The target is a bacterial HMA domain-containing protein.

Target sequence: MHTTQRLTIPIDGLGCGGALRAEGVLSRLPGVIRAYVNPATEMGYVEYDPGQFDLSHLRSALARAGFEAGPPSIR

Starting antibody Fv, numbered sequentially along each chain: VH: EVKLQESGGGLVQPGGSLKLSCATSGFTFSDYYMYWVRQTPEKRLEWVAYINLGGSYTYYPDTVKGRFTISRDNAKNTLYLQMSRLKSEDTAMYYCARDVFFQGSDYWGQGTTVTVSS VL: DIVLTQSPSSLSASLGDTITITCHASQNIGDDLSWYQQKPGNIPKLLIYKASTLETGVPSRFSGSGSGTGFTLTISSLQPEDIATYYCQQDETLPYTFGGGTKLEIK

Here is the predicted structure of the unmutated complex.
Amino acid sequence: MHTTQRLTIPIDGLGCGGALRAEGVLSRLPGVIRAYVNPATEMGYVEYDPGQFDLSHLRSALARAGFEAGPPSIR
Amino acid sequence: EVKLQESGGGLVQPGGSLKLSCATSGFTFSDYYMYWVRQTPEKRLEWVAYINLGGSYTYYPDTVKGRFTISRDNAKNTLYLQMSRLKSEDTAMYYCARDVFFQGSDYWGQGTTVTVSS
Amino acid sequence: DIVLTQSPSSLSASLGDTITITCHASQNIGDDLSWYQQKPGNIPKLLIYKASTLETGVPSRFSGSGSGTGFTLTISSLQPEDIATYYCQQDETLPYTFGGGTKLEIK
């Protein structure tokens, strides 16, 4: 059965513009449905399709954009 | 001022095709997830297509999968719905709506009517 | 697919009443539920998102509550302009789905 999943991920190095940039990076990953990055709490929220989304590439995608990300927490 | 305006609806025979457009202004279109939602003559609301910011992810319920295609042109601030192999049960008012994750769909267009009759 | 079952399907009430509308989800959706108001002849309007947060400009006589599978919209001090059909909608998982609607009339 194909259900969508959610995760949270801490993201270091955000500012007001950094949160929007990080959100854009997350939102463009394959299998990501929606993403939100809160600049105040420095937490990313991702809704994704586990059949298409590659969790192992999440941190590397953020790193390529200049952010340091912690390990994701699913649900 | 946020504006969404659908166009392209009309009367079509079963098996026909239509392409709907949703012209947007007053916001940064490429920052918003987008839907097409239809309202049947019985007033039921049905979500029929979803597209993410860049268009890399689309999703359709089984009722329209394989017949409808959502797309967006972020340079033109326009959302599209290509509808093919139309059936009488596709008769509805079709709305475009923008989505804000954690905040719902705050703006809807005025809708465009699609009537499929034999 | 997540089925949202609204109760009642229609409701008749007097001005000044407090009324409640329920929405039951077929599986746990956390707080990923929104309420929409559609007045006769108009487009749907977002009232409440994340189960209980009022959209900007929505009167405080509207309130939402619930989590998991059971959700409630409450309208206190019912006004003539509250005549509408109310829909719940979940965005926890695709496909996102709507409830069947509750038509509110003033007697």

All structures and binding outcomes here are computed predictions, not measurements.

## Trial 1: VH Y33E and F102R

Introducing VH Y33E and F102R is predicted to lower binding sharply. In the starting design, which serves as the first template, VH Y33 rests against target R34 and hydrogen bonds to target S27 and the A35 backbone, while VH F102 lies against target Y45. With both rings exchanged for charged side chains, the Fv cannot be placed reliably. Neither substitution can be blamed alone, and both are dropped.

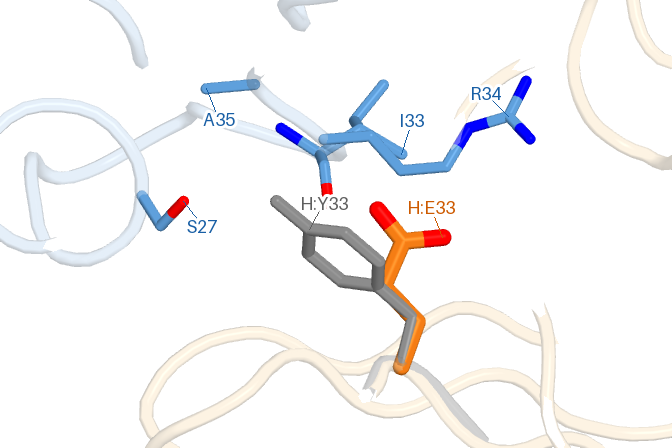
VH Y33E laid onto the template's pose, with the old side chain gray, the new one orange, and target S27, I33, R34 and A35 blue. Throughout, dashed lines are the polar contacts of just the one model drawn; the description keeps to bonds found in a majority of the models.

## Trial 2: VL D32G

I'd call VL D32G a heavy loser for predicted binding. VL D32 forms a salt bridge with target R6. Glycine removes the carboxylate and may also loosen CDR-L1, and no dependable binding mode emerges. The charge pair appears important, and the template stays.

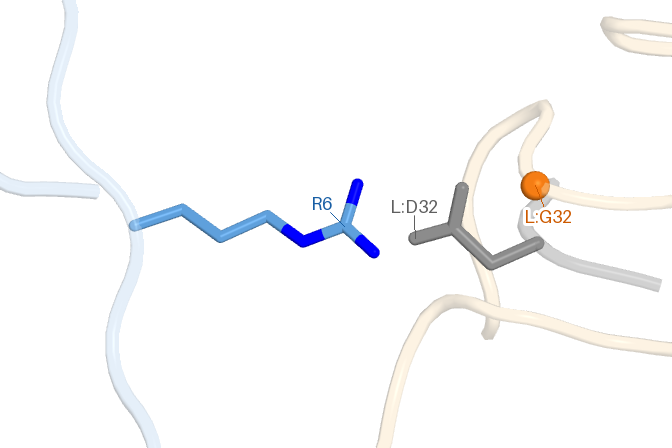
VL D32G with target R6.

## Trial 3: VH S56G

With VH S56G in place, predicted binding stays about level. This CDR-H2 serine only grazes target R28, and glycine makes no lasting contact, so there is probably little to lose. VL L94 gains a backbone hydrogen bond to target T4 without evident benefit. The template keeps serine.

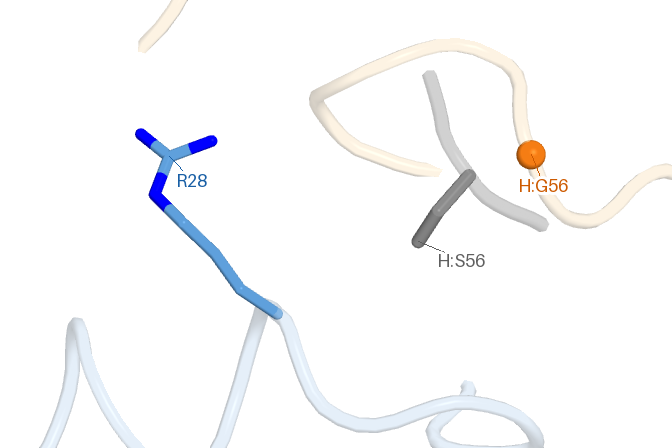
VH S56G with target R28.

## Trial 4: VL G30W and T93S

Bottom line on VL G30W and T93S: improved predicted binding. In CDR-L1, tryptophan reaches target R75, where glycine had no stable contact. In CDR-L3, serine keeps threonine's hydrogen bond to target T4 and also bonds to its backbone. The VL L94 backbone engages T4 too, while VH N52 loses its bond to the target V32 backbone and VH L53 eases off target S27.

A broad indole suits the flat face of an arginine, and the smaller serine may let its loop settle closer, but their contributions cannot be separated. The pair enters the template.

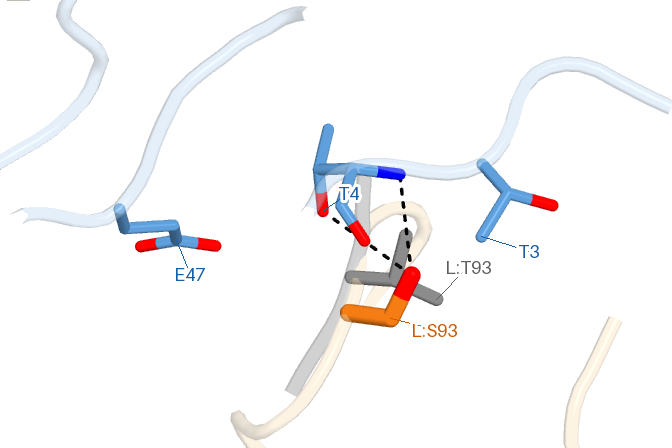
VL T93S with target T3, T4 and E47.

## Trial 5: VL D91Y and S93A

VL D91Y and S93A render the modelled binder far less sticky toward the target. VL D91 holds target R34 through a salt bridge, packing and a backbone hydrogen bond. Tyrosine loses these, retaining only the backbone bond to target R6, and alanine gives up serine's hydrogen bonds to target T4. New packing between VH D99 and target R34 does not compensate. Either loss could account for the drop, and neither substitution is kept.

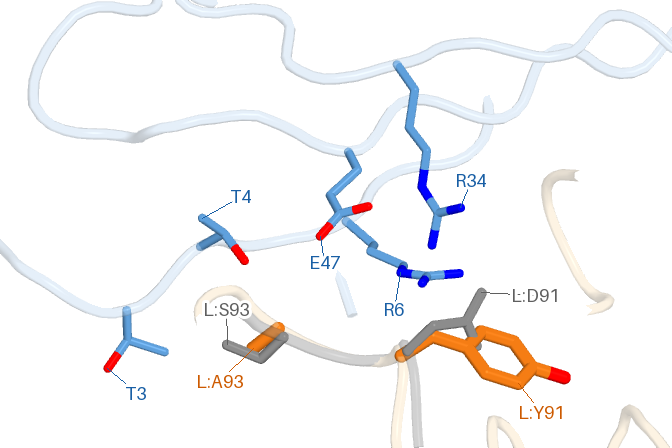
VL D91Y and S93A with target T3, T4, R6, R34 and E47.

## Trial 6: VL E92D

Introducing VL E92D is expected to raise binding. The glutamate forms salt bridges with target R6 and R75, plus a backbone hydrogen bond to R6. Aspartate, one methylene shorter, keeps only the R75 bridge, and VL S93 loses a hydrogen bond to target T4. A shorter acid may pair with R75 at less cost in flexibility, but the contacts alone do not explain the gain. VL D92 joins the template.

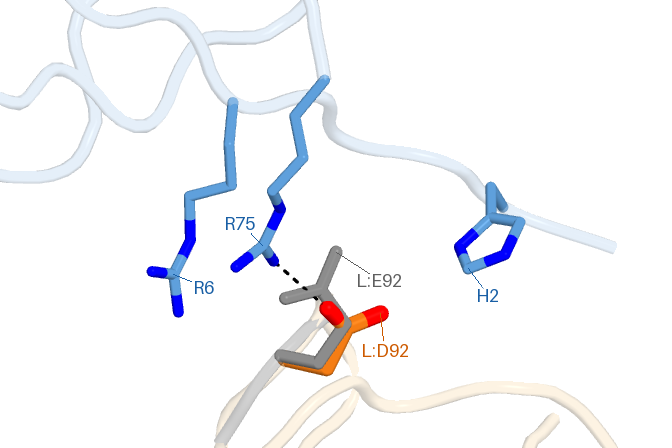
VL E92D with target H2, R6 and R75.

## Trial 7: VH F101Y

I'd call VH F101Y a loser for predicted binding, by a wide margin. This CDR-H3 phenylalanine nestles among target R6, R34, A35, Y36 and Y45. Tyrosine keeps those neighbours and adds a hydrogen bond to R6. Further bonds appear from VH Y33 to target S27 and from the VL D92 backbone to target R6.

The contacts therefore give no reason for the loss. Perhaps the hydroxyl is costly to strip of water or to fit in this site. Phenylalanine stays.

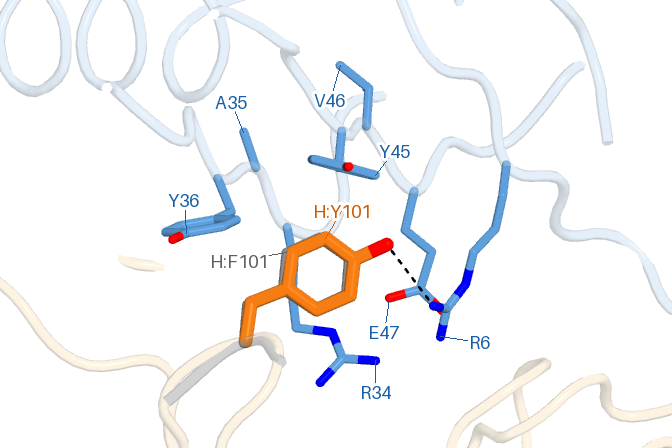
VH F101Y with target R6, R34, A35, Y36 and Y45.

## Trial 8: VH Y33E and F102L

With VH Y33E and F102L in place, predicted binding falls steeply. In the template, VH Y33 meets target R34 and the A35 backbone, and VH F102 leans on target Y36 and Y45. The variant has no trustworthy placement, even though leucine is still hydrophobic. Suspicion falls on VH Y33E, shared with trial 1, but neither trial isolates it. The template is unchanged.

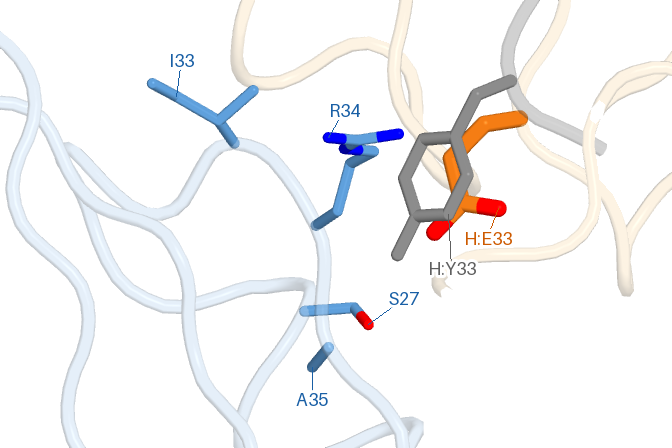
VH Y33E with target S27, I33, R34 and A35.

## Trial 9: VH L53K

Bottom line on VH L53K: poorer predicted binding. The CDR-H2 leucine only brushes target S27, whereas lysine forms a salt bridge with target E23. An exposed charge pair often yields little because water competes for both partners, and leucine may help shape the loop, though the contacts do not establish this. Lysine is not kept.

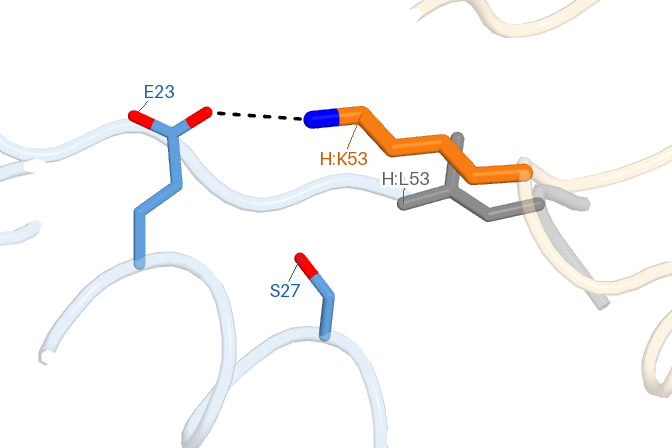
VH L53K with target E23 and S27.

## Trial 10: VL L94G

VL L94G renders the binder much less sticky in the prediction. Glycine preserves the backbone hydrogen bond to target T4 but loses leucine's packing against target T4 and I33. VL Y96 also loses its hydrogen bond to target R34. New contacts from VH Y50 to target R34 and VL D92 to target R6 do not make up for this. The patch seems to need nonpolar bulk, and leucine remains.

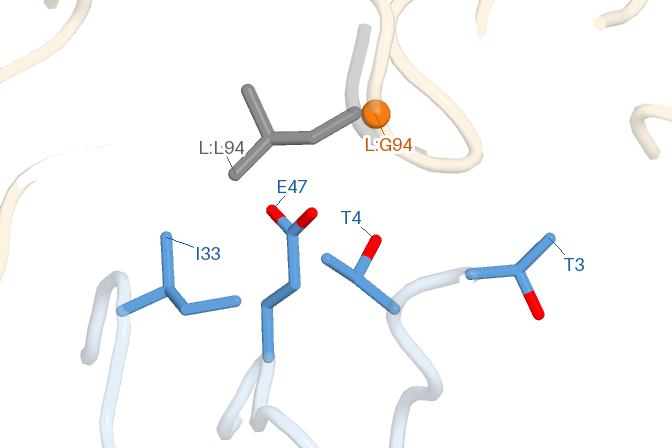
VL L94G with target T3, T4, I33 and E47.

## Trial 11: VH Y57E and VL D91E

Introducing VH Y57E and VL D91E is predicted to lower binding greatly. VH Y57 covers target I33, D49 and Q52 and hydrogen bonds to D49. Glutamate merely skims that region, possibly repelled by D49. VL E91 keeps the backbone bonds to target R6 and R34 but loses the salt bridge and packing with R34, despite having the same charge as aspartate. Both substitutions plausibly hurt, and both are discarded.

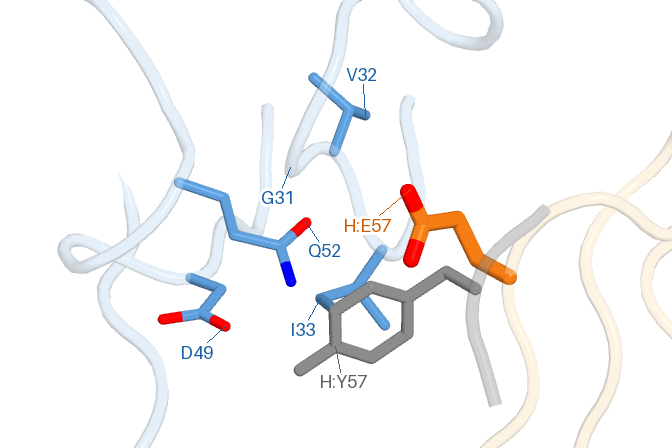
VH Y57E with target G31, V32, I33, D49 and Q52.

## Trial 12: VH Y33S and Y35F

I'd call VH Y33S with Y35F roughly neutral for predicted binding. In CDR-H1, serine gives up the packing of VH Y33 against target R34 and its bond to the A35 backbone, while VH F35 loses a faint contact with R34. VH L53 settles back onto target S27, which may offset some of this. The ring at VH 33 thus appears dispensable in this combination. The template keeps both tyrosines.

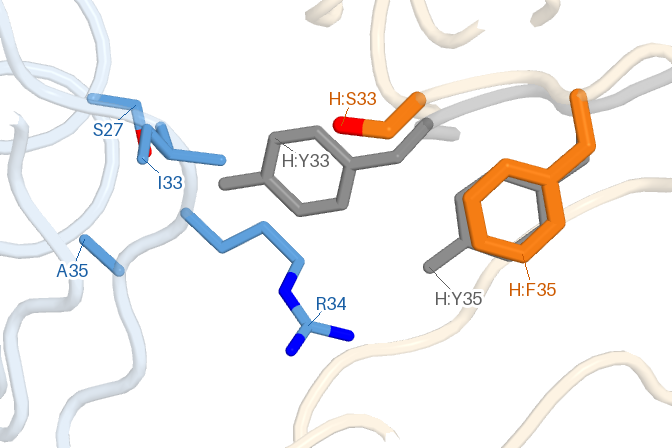
VH Y33S and Y35F with target S27, I33, R34 and A35.

## Trial 13: VH L53N

With VH L53N in place, computed binding falls a long way. Leucine makes only glancing contact with target S27, yet the asparagine variant finds no convincing position on the target. So small a contact cannot explain the result. Together with trial 9, it suggests that a nonpolar residue here supports CDR-H2. Leucine stays.

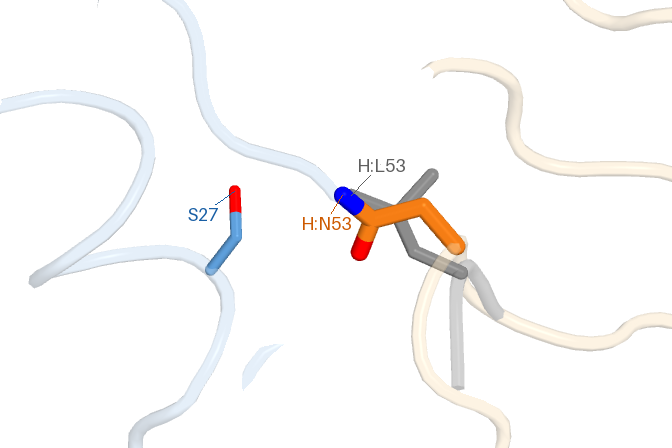
VH L53N with target S27.

## Trial 14: VH Y35F

Bottom line on VH Y35F alone: much poorer predicted binding. VH Y35 just reaches target R34, and without its hydroxyl the modelled complex becomes uncertain. The same substitution is tolerated beside VH S33 in trial 12, so the hydroxyl is not always required. Its value seems to depend on the residue at VH 33, for reasons the contacts leave open. The template is retained.

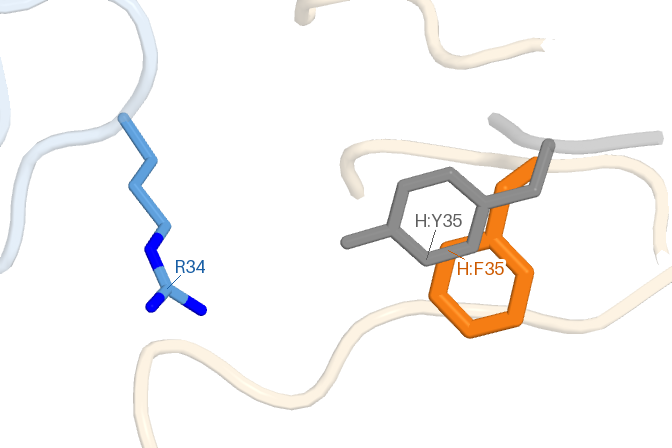
VH Y35F with target R34.

## Trial 15: VH D99Y

VH D99Y renders the modelled Fv far less sticky toward the target. The CDR-H3 aspartate forms a salt bridge with target R34, and the tyrosine variant yields no reliable complex. A bulky neutral ring probably removes charge compensation while crowding an already well surrounded arginine. Aspartate is kept.

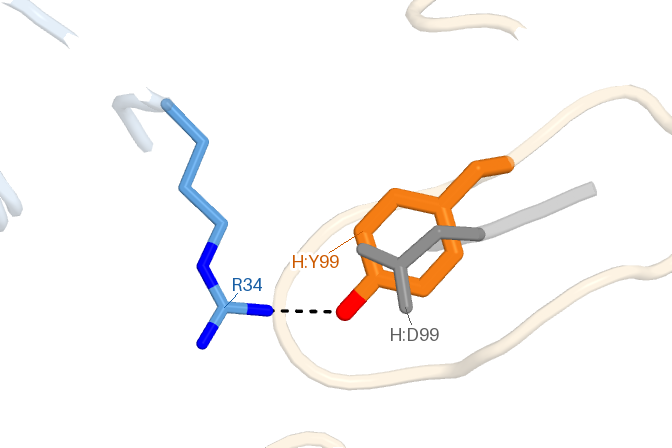
VH D99Y with target R34.

## Trial 16: VH Q103R

Introducing VH Q103R is predicted to raise binding. Neither glutamine nor arginine at this CDR-H3 position makes a persistent contact with the target, although the VL D92 backbone regains a hydrogen bond to target R6. The effect may be indirect, through loop shape or the fit between VH and VL. VH R103 is carried into the template.

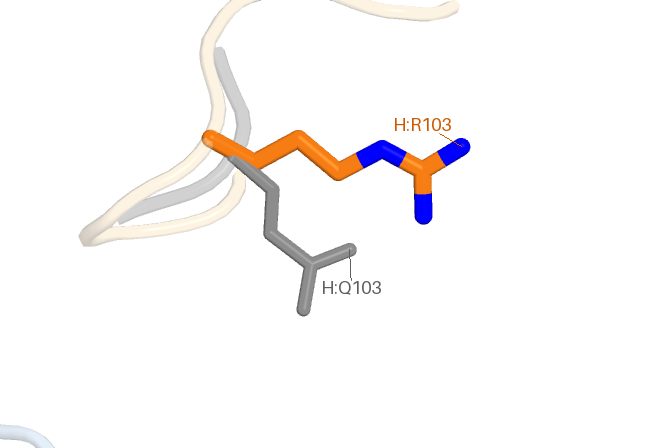
VH Q103R, with no target residue near enough to be drawn.

## Trial 17: VH G54D and F102M

I'd call VH G54D with F102M a winner for predicted binding. VH 54 has no stable target contact before or after, and methionine lies against target Y36 and Y45 as phenylalanine does. The new contacts are elsewhere: VH Y50 meets target R34, VH Y59 meets target T3, and VL Q27 hydrogen bonds to target H2. A flexible methionine or a stiffer CDR-H2 could let the Fv seat better, so the credit belongs to the pair. Both enter the template.

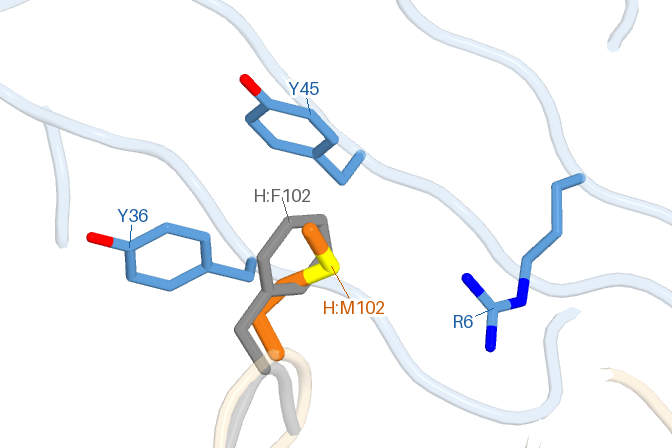
VH F102M with target R6, Y36 and Y45.

## Trial 18: VH F101Q and VL L94I

With VH F101Q and VL L94I in place, predicted binding falls sharply. VH F101 touches target R6, R34, A35, Y36, Y45 and E47, whereas glutamine keeps only Y36, and VH M102 takes over part of the vacated surface. VL I94 still sits against target T4 and I33 but loses the backbone hydrogen bonds to T3 and T4. VH Y57 also releases target D49 and Q52. Losing the ring is a plausible cause, but the branched isoleucine may contribute. Neither is adopted.

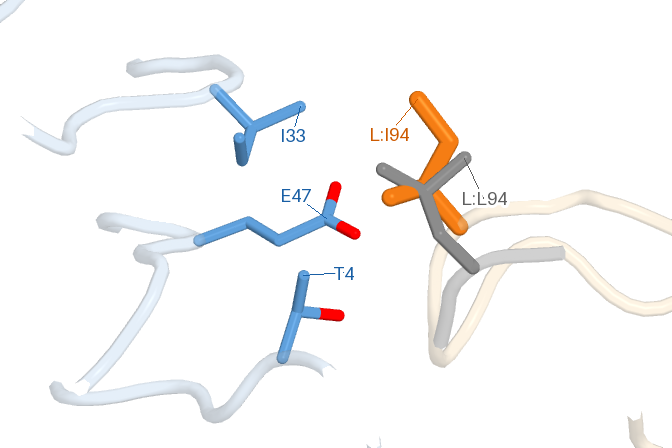
VL L94I with target T4, I33 and E47.

## Final design

The best design is the template from trial 17, carrying VH G54D, F102M and Q103R with VL G30W, E92D and T93S. It is predicted to bind far better than the start, and its interface is modelled with confidence.

Final sequence: VH: EVKLQESGGGLVQPGGSLKLSCATSGFTFSDYYMYWVRQTPEKRLEWVAYINLDGSYTYYPDTVKGRFTISRDNAKNTLYLQMSRLKSEDTAMYYCARDVFMRGSDYWGQGTTVTVSS VL: DIVLTQSPSSLSASLGDTITITCHASQNIWDDLSWYQQKPGNIPKLLIYKASTLETGVPSRFSGSGSGTGFTLTISSLQPEDIATYYCQQDDSLPYTFGGGTKLEIK

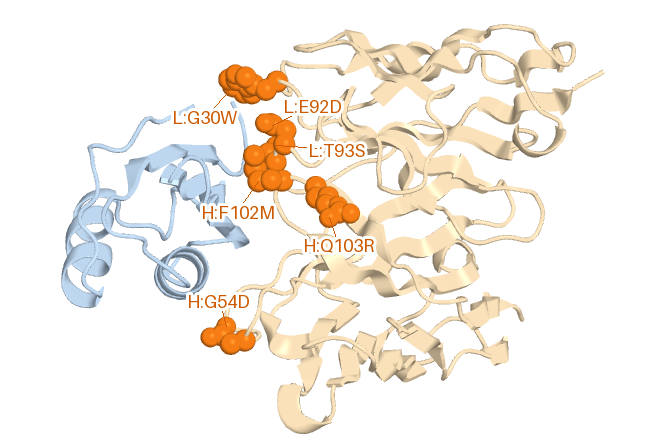
The whole final complex, with the target pale blue, the binder pale orange, and side chains that differ from the start as orange spheres.

## What this target wants from a binder

The predictions favor acids and aromatic rings around the target's arginines. Target R34 pairs with VH D99 and VL D91 and is surrounded by VH Y33, Y35 and Y50 and VL Y96. Target R6 pairs with VL D32, and target R75 with VL D32 and D92, with VL W30 alongside. Length seems to matter as well as charge: aspartate is preferred to glutamate at VL 92, and possibly at VL 91.

For packing, they favor phenylalanine at VH 101, a hydrophobic residue such as methionine at VH 102 against target Y36 and Y45, leucine at VL 94 against target T4 and I33, and tyrosine at VH 57 beside target D49. Positions with little direct contact count too, with leucine preferred at VH 53 and arginine at VH 103. VL S93, VL W30, VH D54 and VH M102 are supported only as members of pairs.

The predictions disfavor removing the acids that face target R6 and R34, exchanging interface rings for charged residues, adding polarity at VH 53 or 101, stripping the side chain from VL 94, and removing the VH Y35 hydroxyl while VH Y33 remains. An extra hydrogen bond or salt bridge is not enough by itself to improve predicted binding.